# Substitutions in a nanobody against a Bradyrhizobium secretion protein

The surface covered by this nanobody was almost entirely helical, with aromatic and aliphatic side chains lying among several arginines. It belonged to a putative type III secretion component from Bradyrhizobium. All structures and outcomes described here were computed, and none came from a binding experiment.

Target sequence: MRGVMRKPDPSDDPPQHRSGPIVGSDQRDLLCALAYVYVACGQCRRALALLRLVVRARPDDVEAIRIMAYAHLANKDGAAALAAIDRLDDLDTNPASEAPLLLLRSHALRLEGQMADARRRFDQFVVARSHGGRE

Starting nanobody (VHH): EVQLLESGGGLVQPGGSLRLSCAASGFTFLFYYEYWVRQAPGKGPEWVSTIIPGLGFTYYADSVKGRFTISRDNSKNTLYLQMNSLRAEDTAVYYCAKDDWVGPPPDTEYRGQGTLVTVSS

Predicted complex (target, then binder):
Amino acid sequence: MRGVMRKPDPSDDPPQHRSGPIVGSDQRDLLCALAYVYVACGQCRRALALLRLVVRARPDDVEAIRIMAYAHLANKDGAAALAAIDRLDDLDTNPASEAPLLLLRSHALRLEGQMADARRRFDQFVVARSHGGRE
Amino acid sequence: EVQLLESGGGLVQPGGSLRLSCAASGFTFLFYYEYWVRQAPGKGPEWVSTIIPGLGFTYYADSVKGRFTISRDNSKNTLYLQMNSLRAEDTAVYYCAKDDWVGPPPDTEYRGQGTLVTVSS
């Protein structure tokens, strides 16, 4: 009795179908858009699960990490938000990001009950916007 | 492309109220922050209030806290500033502004043409 002969399945070899990261550009955009919708609907845990997939494949994806910081803030997790903001401070070299990051950090510090530091960072944000000091 | 148009300014007596509107056209992510600045004649710009619409967080300058309320209607893509208990010192041109910090690089700030608020004492 002859057994069933099977040829190797090319689909079992993902490198031939996927020459880049597991999360391509279109898939990254979709995951970020879905995460955005989940944050808006109060589903922060689901949003963060999607964003972790993006950041694992793209560890320096500043836009995904910004959404992640938002998701943590919406989830009232100030410590996780601060960790994401710390990563953004390292990764985001655009001088125009300084003011928005000060605002987000101020809110995260408030969530953690660090009110003096929160006020200090908020005052820095106000200075940046009162002077219009960009340009 | 985002365009901003302020409205609702005018002449009002001290103690009065006005509601400023800022209609935005174009695509808006929930991860923009929006704010009001004002500029009195001969003065530099002064920040008034900030909202992070996706998170619903609001902040106010000490000089307006308790009197002004920032809000947003996402269905109309419109930012509001409710100004109560107005004082002569509130006389200024009021500008709305929007700053993107998730999408394109945050060096893109959009600012409207302004609306004049005059509080005569």

Residues are numbered sequentially along each chain, without an antibody numbering scheme. Each trial modified the reference, meaning the best design up to that point, and was compared with it.

## Trial 1: E109->V

E109->V in CDR3 left predicted binding about the same, and the start remained the reference. Glutamate had formed a salt bridge with target R134, whereas valine only rested against it, suggesting that this charge pair contributed little.

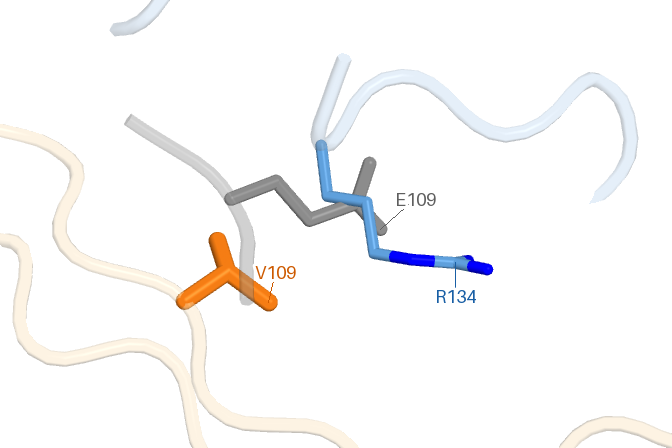
E109->V beside target R134, with the old side chain in gray, the new one in orange and the target in blue. Each close-up shows one of several predicted models, with close polar atoms joined by dashes; the description keeps to bonds found in a majority of the models.

## Trial 2: L55->M and V102->F

Pairing L55->M in CDR2 with V102->F in CDR3 was computed to be neutral, so neither was kept. Methionine met the same target residues as leucine: Y70, L73 and A74. Phenylalanine retained valine's contacts with target I67 and Y70 and added R66, but the extra hydrophobic bulk brought no evident return.

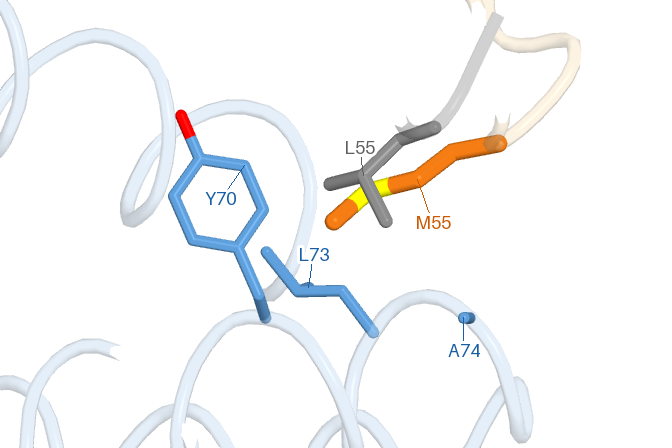
L55->M with target Y70, L73 and A74.

## Trial 3: T50->E and W101->V

The variant with T50->E in CDR2 and W101->V in CDR3 was expected to be a weaker binder and was set aside. Threonine had grazed target L103 and F125. Tryptophan had lain against target R66, P100 and L104, with a backbone hydrogen bond to R66. The variant could not be placed reliably on the target, so its contacts were unknown, and this trial alone could not separate the two substitutions.

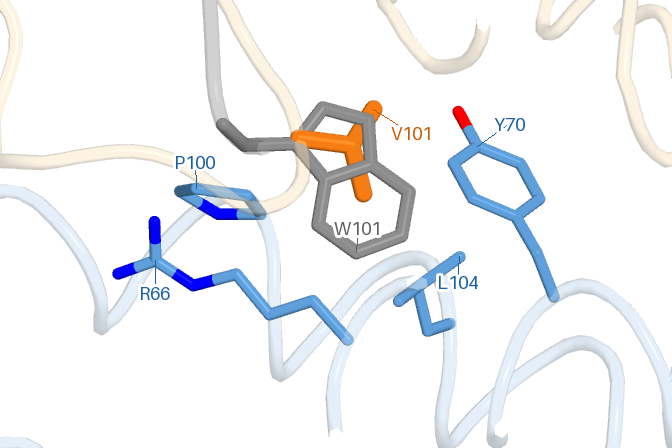
W101->V, with the variant laid onto the earlier design's pose, among target R66, Y70, P100 and L104.

## Trial 4: I52->L and W101->V

The calculation favored I52->L in CDR2 together with W101->V, and this variant became the reference. Leucine touched target L103, as isoleucine had. Valine kept target L104, gave up R66 and P100, and met Y70. The pose shifted, bringing binder F31 against target A40 and binder P105 against target A96, while a few other contacts lapsed.

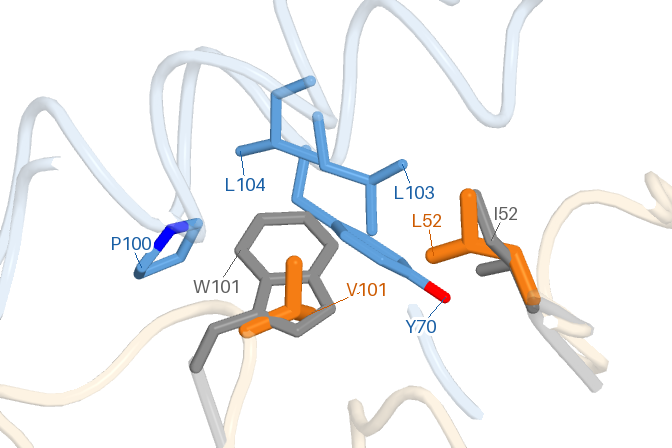
W101->V and I52->L, with the old binder laid onto the new pose, among target Y70, P100, L103 and L104.

## Trial 5: L52->I

With L52->I, the nanobody was predicted to bind more tightly, and the substitution was carried forward. Both isomers contacted target L103, though the beta-branched isoleucine may have fitted better. Nearby, binder T50 gained target F122 and binder F57 gained target R110.

This reference differed from the start only by W101->V, which isolated that substitution as favorable. It also differed from the trial 3 variant only at position 50, implicating T50->E there, perhaps because it put a charge beside hydrophobic target residues.

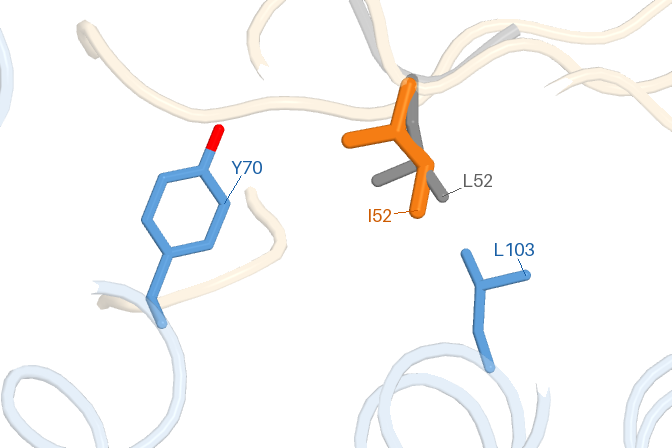
L52->I next to target Y70 and L103.

## Trial 6: F57->A

F57->A in CDR2 was computed to be favorable and entered the reference. The ring had touched target L103, H107, R110 and F122, while alanine reached only H107. However, binder Y59 gained contact with target L103, and binder Y35 with target R129. Removing the ring may have let other side chains settle more closely.

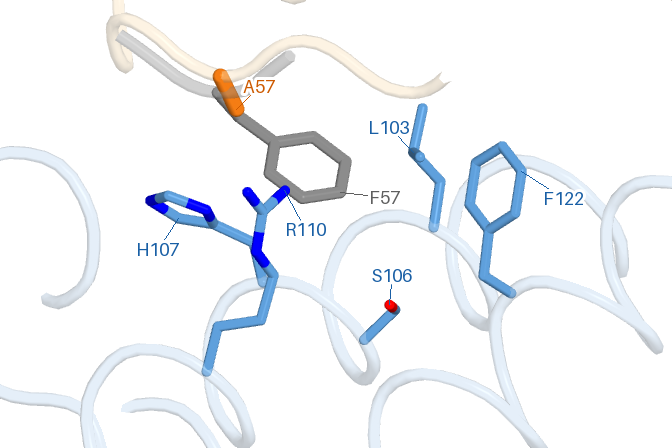
F57->A amid target L103, S106, H107, R110 and F122.

## Trial 7: V101->Y

The V101->Y variant was predicted to bind more weakly, so valine stayed. Valine had contacted just target Y70 and L104. Tyrosine left Y70 and spread over target R66, S97, P100, L101 and L104, hydrogen bonding to D92 and, through its backbone, to R66. The pose shifted, and among several exchanges binder Y35 lost its hydrogen bond to target R129. As with tryptophan, a large ring here seemed to add local contacts at the expense of the overall fit.

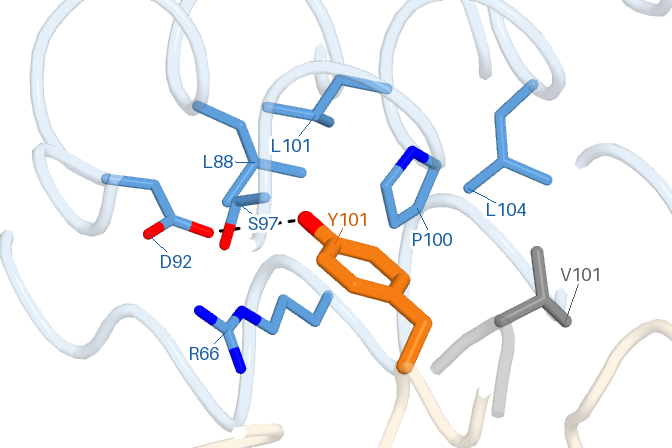
V101->Y with target R66, L88, D92, S97, P100, L101 and L104.

## Trial 8: I52->F and P105->G

Combining I52->F in CDR2 with P105->G in CDR3 was strongly disfavored by the calculation, and the reference stood. Phenylalanine reached target L104 in addition to L103. Proline had rested on target A96 and S97, whereas glycine only skimmed N94 and A96. Binder A57 lost target H107, and binder T58 lost a backbone hydrogen bond to target R110. The ring may have crowded CDR2, although neither substitution was tested alone.

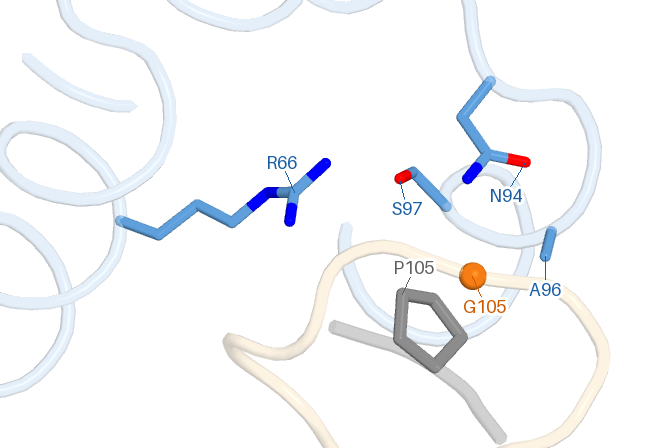
P105->G near target R66, N94, A96 and S97.

## Trial 9: G103->R and P105->G

Two CDR3 substitutions, G103->R and P105->G, gave what was expected to be a stronger binder, and both were adopted. Binder G103 had scarcely reached target R66, but arginine lay against target Y36 and formed a salt bridge with E63. Glycine at 105 surrendered most of proline's packing, while binder P104 took up target A96 and S97 and made a backbone hydrogen bond to N94. The charge pair and a more flexible loop may both have helped.

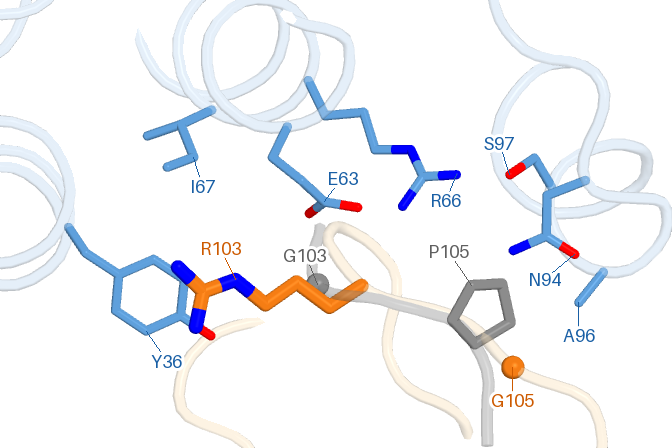
G103->R and P105->G among target Y36, E63, R66, I67, N94, A96 and S97.

## Trial 10: D100->M

D100->M in CDR3 was computed to be highly unfavorable and was dropped. Both side chains made only glancing contact with target P100. Binder R103 lost target Y36 and binder L30 gained target A40, which hardly explained so large an effect. A small polar residue may have supported the loop's shape.

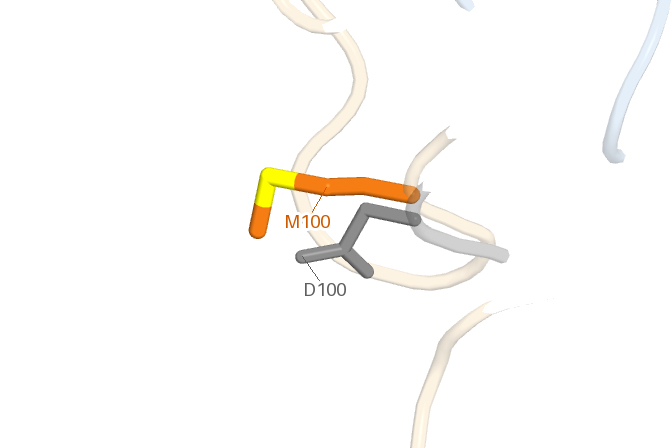
D100->M, with no target residue close enough to be drawn.

## Trial 11: V102->A and P104->N

Much weaker binding was predicted for V102->A with P104->N, and neither CDR3 substitution was retained. Valine had sat against target R66, I67 and Y70, whereas alanine only brushed that region. Proline had covered target A96, S97 and P100 and made the backbone hydrogen bond to N94, while asparagine merely grazed R66. Two packing sites were lost together, and either could have dominated.

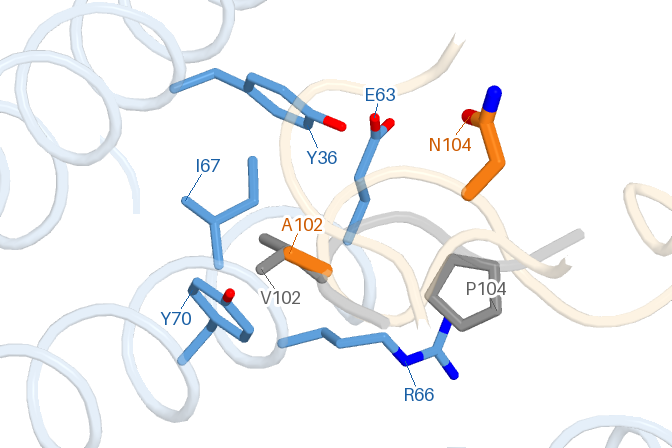
V102->A and P104->N, with the old binder laid onto the new pose, near target Y36, E63, R66, I67 and Y70.

## Trial 12: L30->V and V102->I

The calculation neither favored nor disfavored L30->V in CDR1 with V102->I in CDR3, leaving the reference unchanged. Position 30 still touched target Y36. Isoleucine kept target I67 and Y70, added Y36, and traded packing against R66 for a backbone hydrogen bond. Both sites apparently accepted another branched hydrophobic residue.

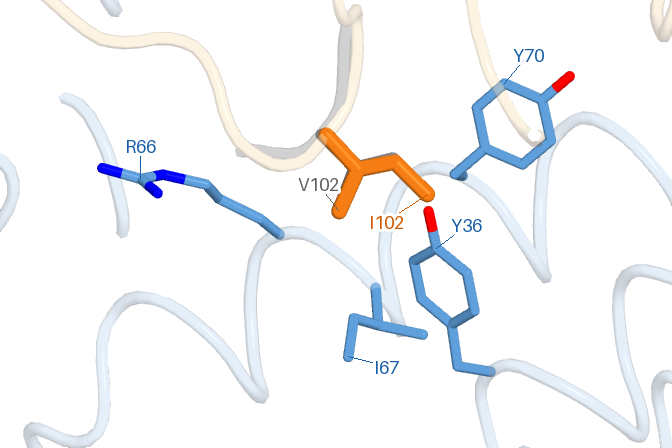
V102->I beside target Y36, R66, I67 and Y70.

## Trial 13: L30->N and T58->I

L30->N in CDR1 and T58->I in CDR2 together made little predicted difference and were not adopted. Asparagine preserved leucine's contact with target Y36, and isoleucine, like threonine, hardly reached target R110. Polarity seemed unimportant at these positions.

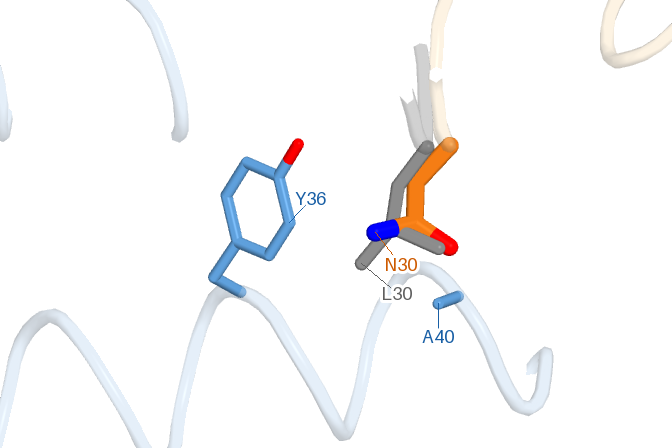
L30->N with target Y36 and A40.

## Trial 14: D100->N and V102->I

A variant carrying D100->N and V102->I was expected to bind about as well as the reference, which was retained. Asparagine stayed at the fringe of target P100, and isoleucine packed against target Y36 in place of R66, keeping I67 and Y70. The contrast with methionine suggested that size or polarity mattered more than charge at binder position 100.

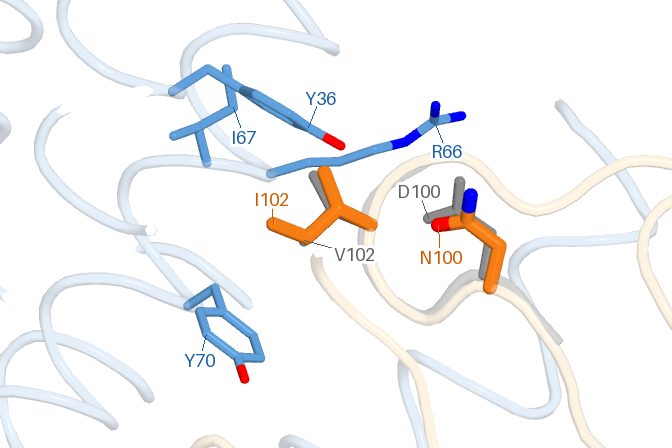
D100->N and V102->I with target Y36, R66, I67 and Y70.

## Trial 15: F31->L

F31->L in CDR1 had no clear computed effect, so phenylalanine remained. Leucine covered the same target residues, Y36, V39, A40 and Y70, and added a backbone hydrogen bond to Y36. This patch appeared to accept a hydrophobic side chain with or without a ring.

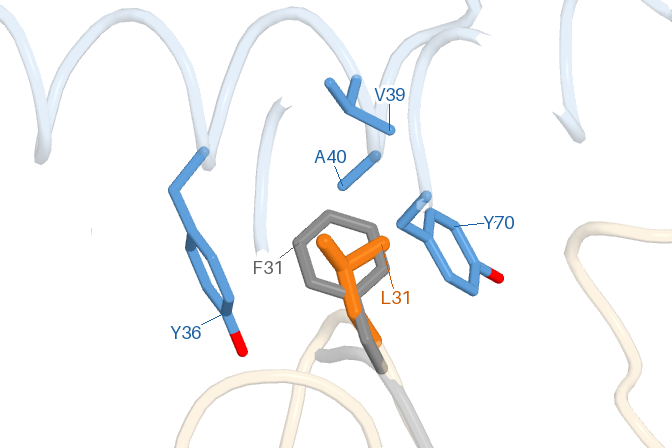
F31->L among target Y36, V39, A40 and Y70.

## Trial 16: L30->I

Predicted binding was essentially unchanged by L30->I, and leucine was kept. Isoleucine touched target Y36, just as leucine, valine and asparagine had, consistent with a permissive position.

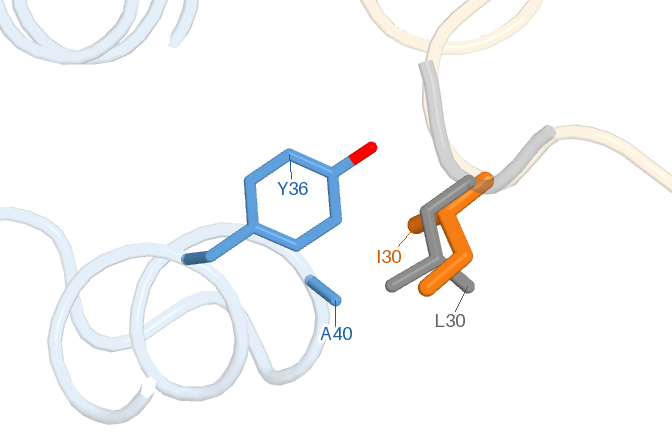
L30->I next to target Y36 and A40.

## The resulting design

The best design was the trial 9 variant, which carried F57->A, W101->V, G103->R and P105->G. It was predicted to bind far more tightly than the start, with a confidently modelled interface.

Final sequence: EVQLLESGGGLVQPGGSLRLSCAASGFTFLFYYEYWVRQAPGKGPEWVSTIIPGLGATYYADSVKGRFTISRDNSKNTLYLQMNSLRAEDTAVYYCAKDDVVRPGPDTEYRGQGTLVTVSS

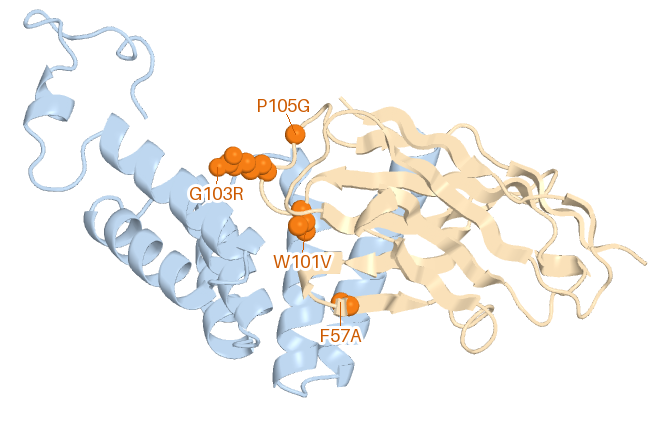
The whole final complex, with the target in pale blue, the binder in pale orange and side chains that differ from the start as orange spheres.

## What the predictions favored on this target

In CDR3, the predictions favored compact valine over a large aromatic at 101, against target Y70 and L104. Position 102, facing target I67 and Y70, accepted valine, isoleucine or phenylalanine. Binder R103 and G105 were favored as a pair, with arginine bridging to target E63 and the intervening proline resting on target A96 and S97.

In CDR2, the preferred residues were isoleucine at 52, against target L103, and alanine over phenylalanine at 57. Hydrophobic side chains at binder positions 31 and 55 covered the surface around target Y70, while positions 30, 58 and 109 tolerated the changes tried. Binder Y33, Y35, W47 and Y59 supplied further packing, and binder D62 and D99 formed salt bridges with target R119 and R129, respectively, although none of these was varied.

The calculation disfavored glutamate at binder position 50 and methionine at 100, as well as the pairs I52->F with P105->G and V102->A with P104->N. Extra contacts alone were a poor guide: at both 57 and 101, the smaller side chain touched fewer target residues and gave the tighter predicted binding.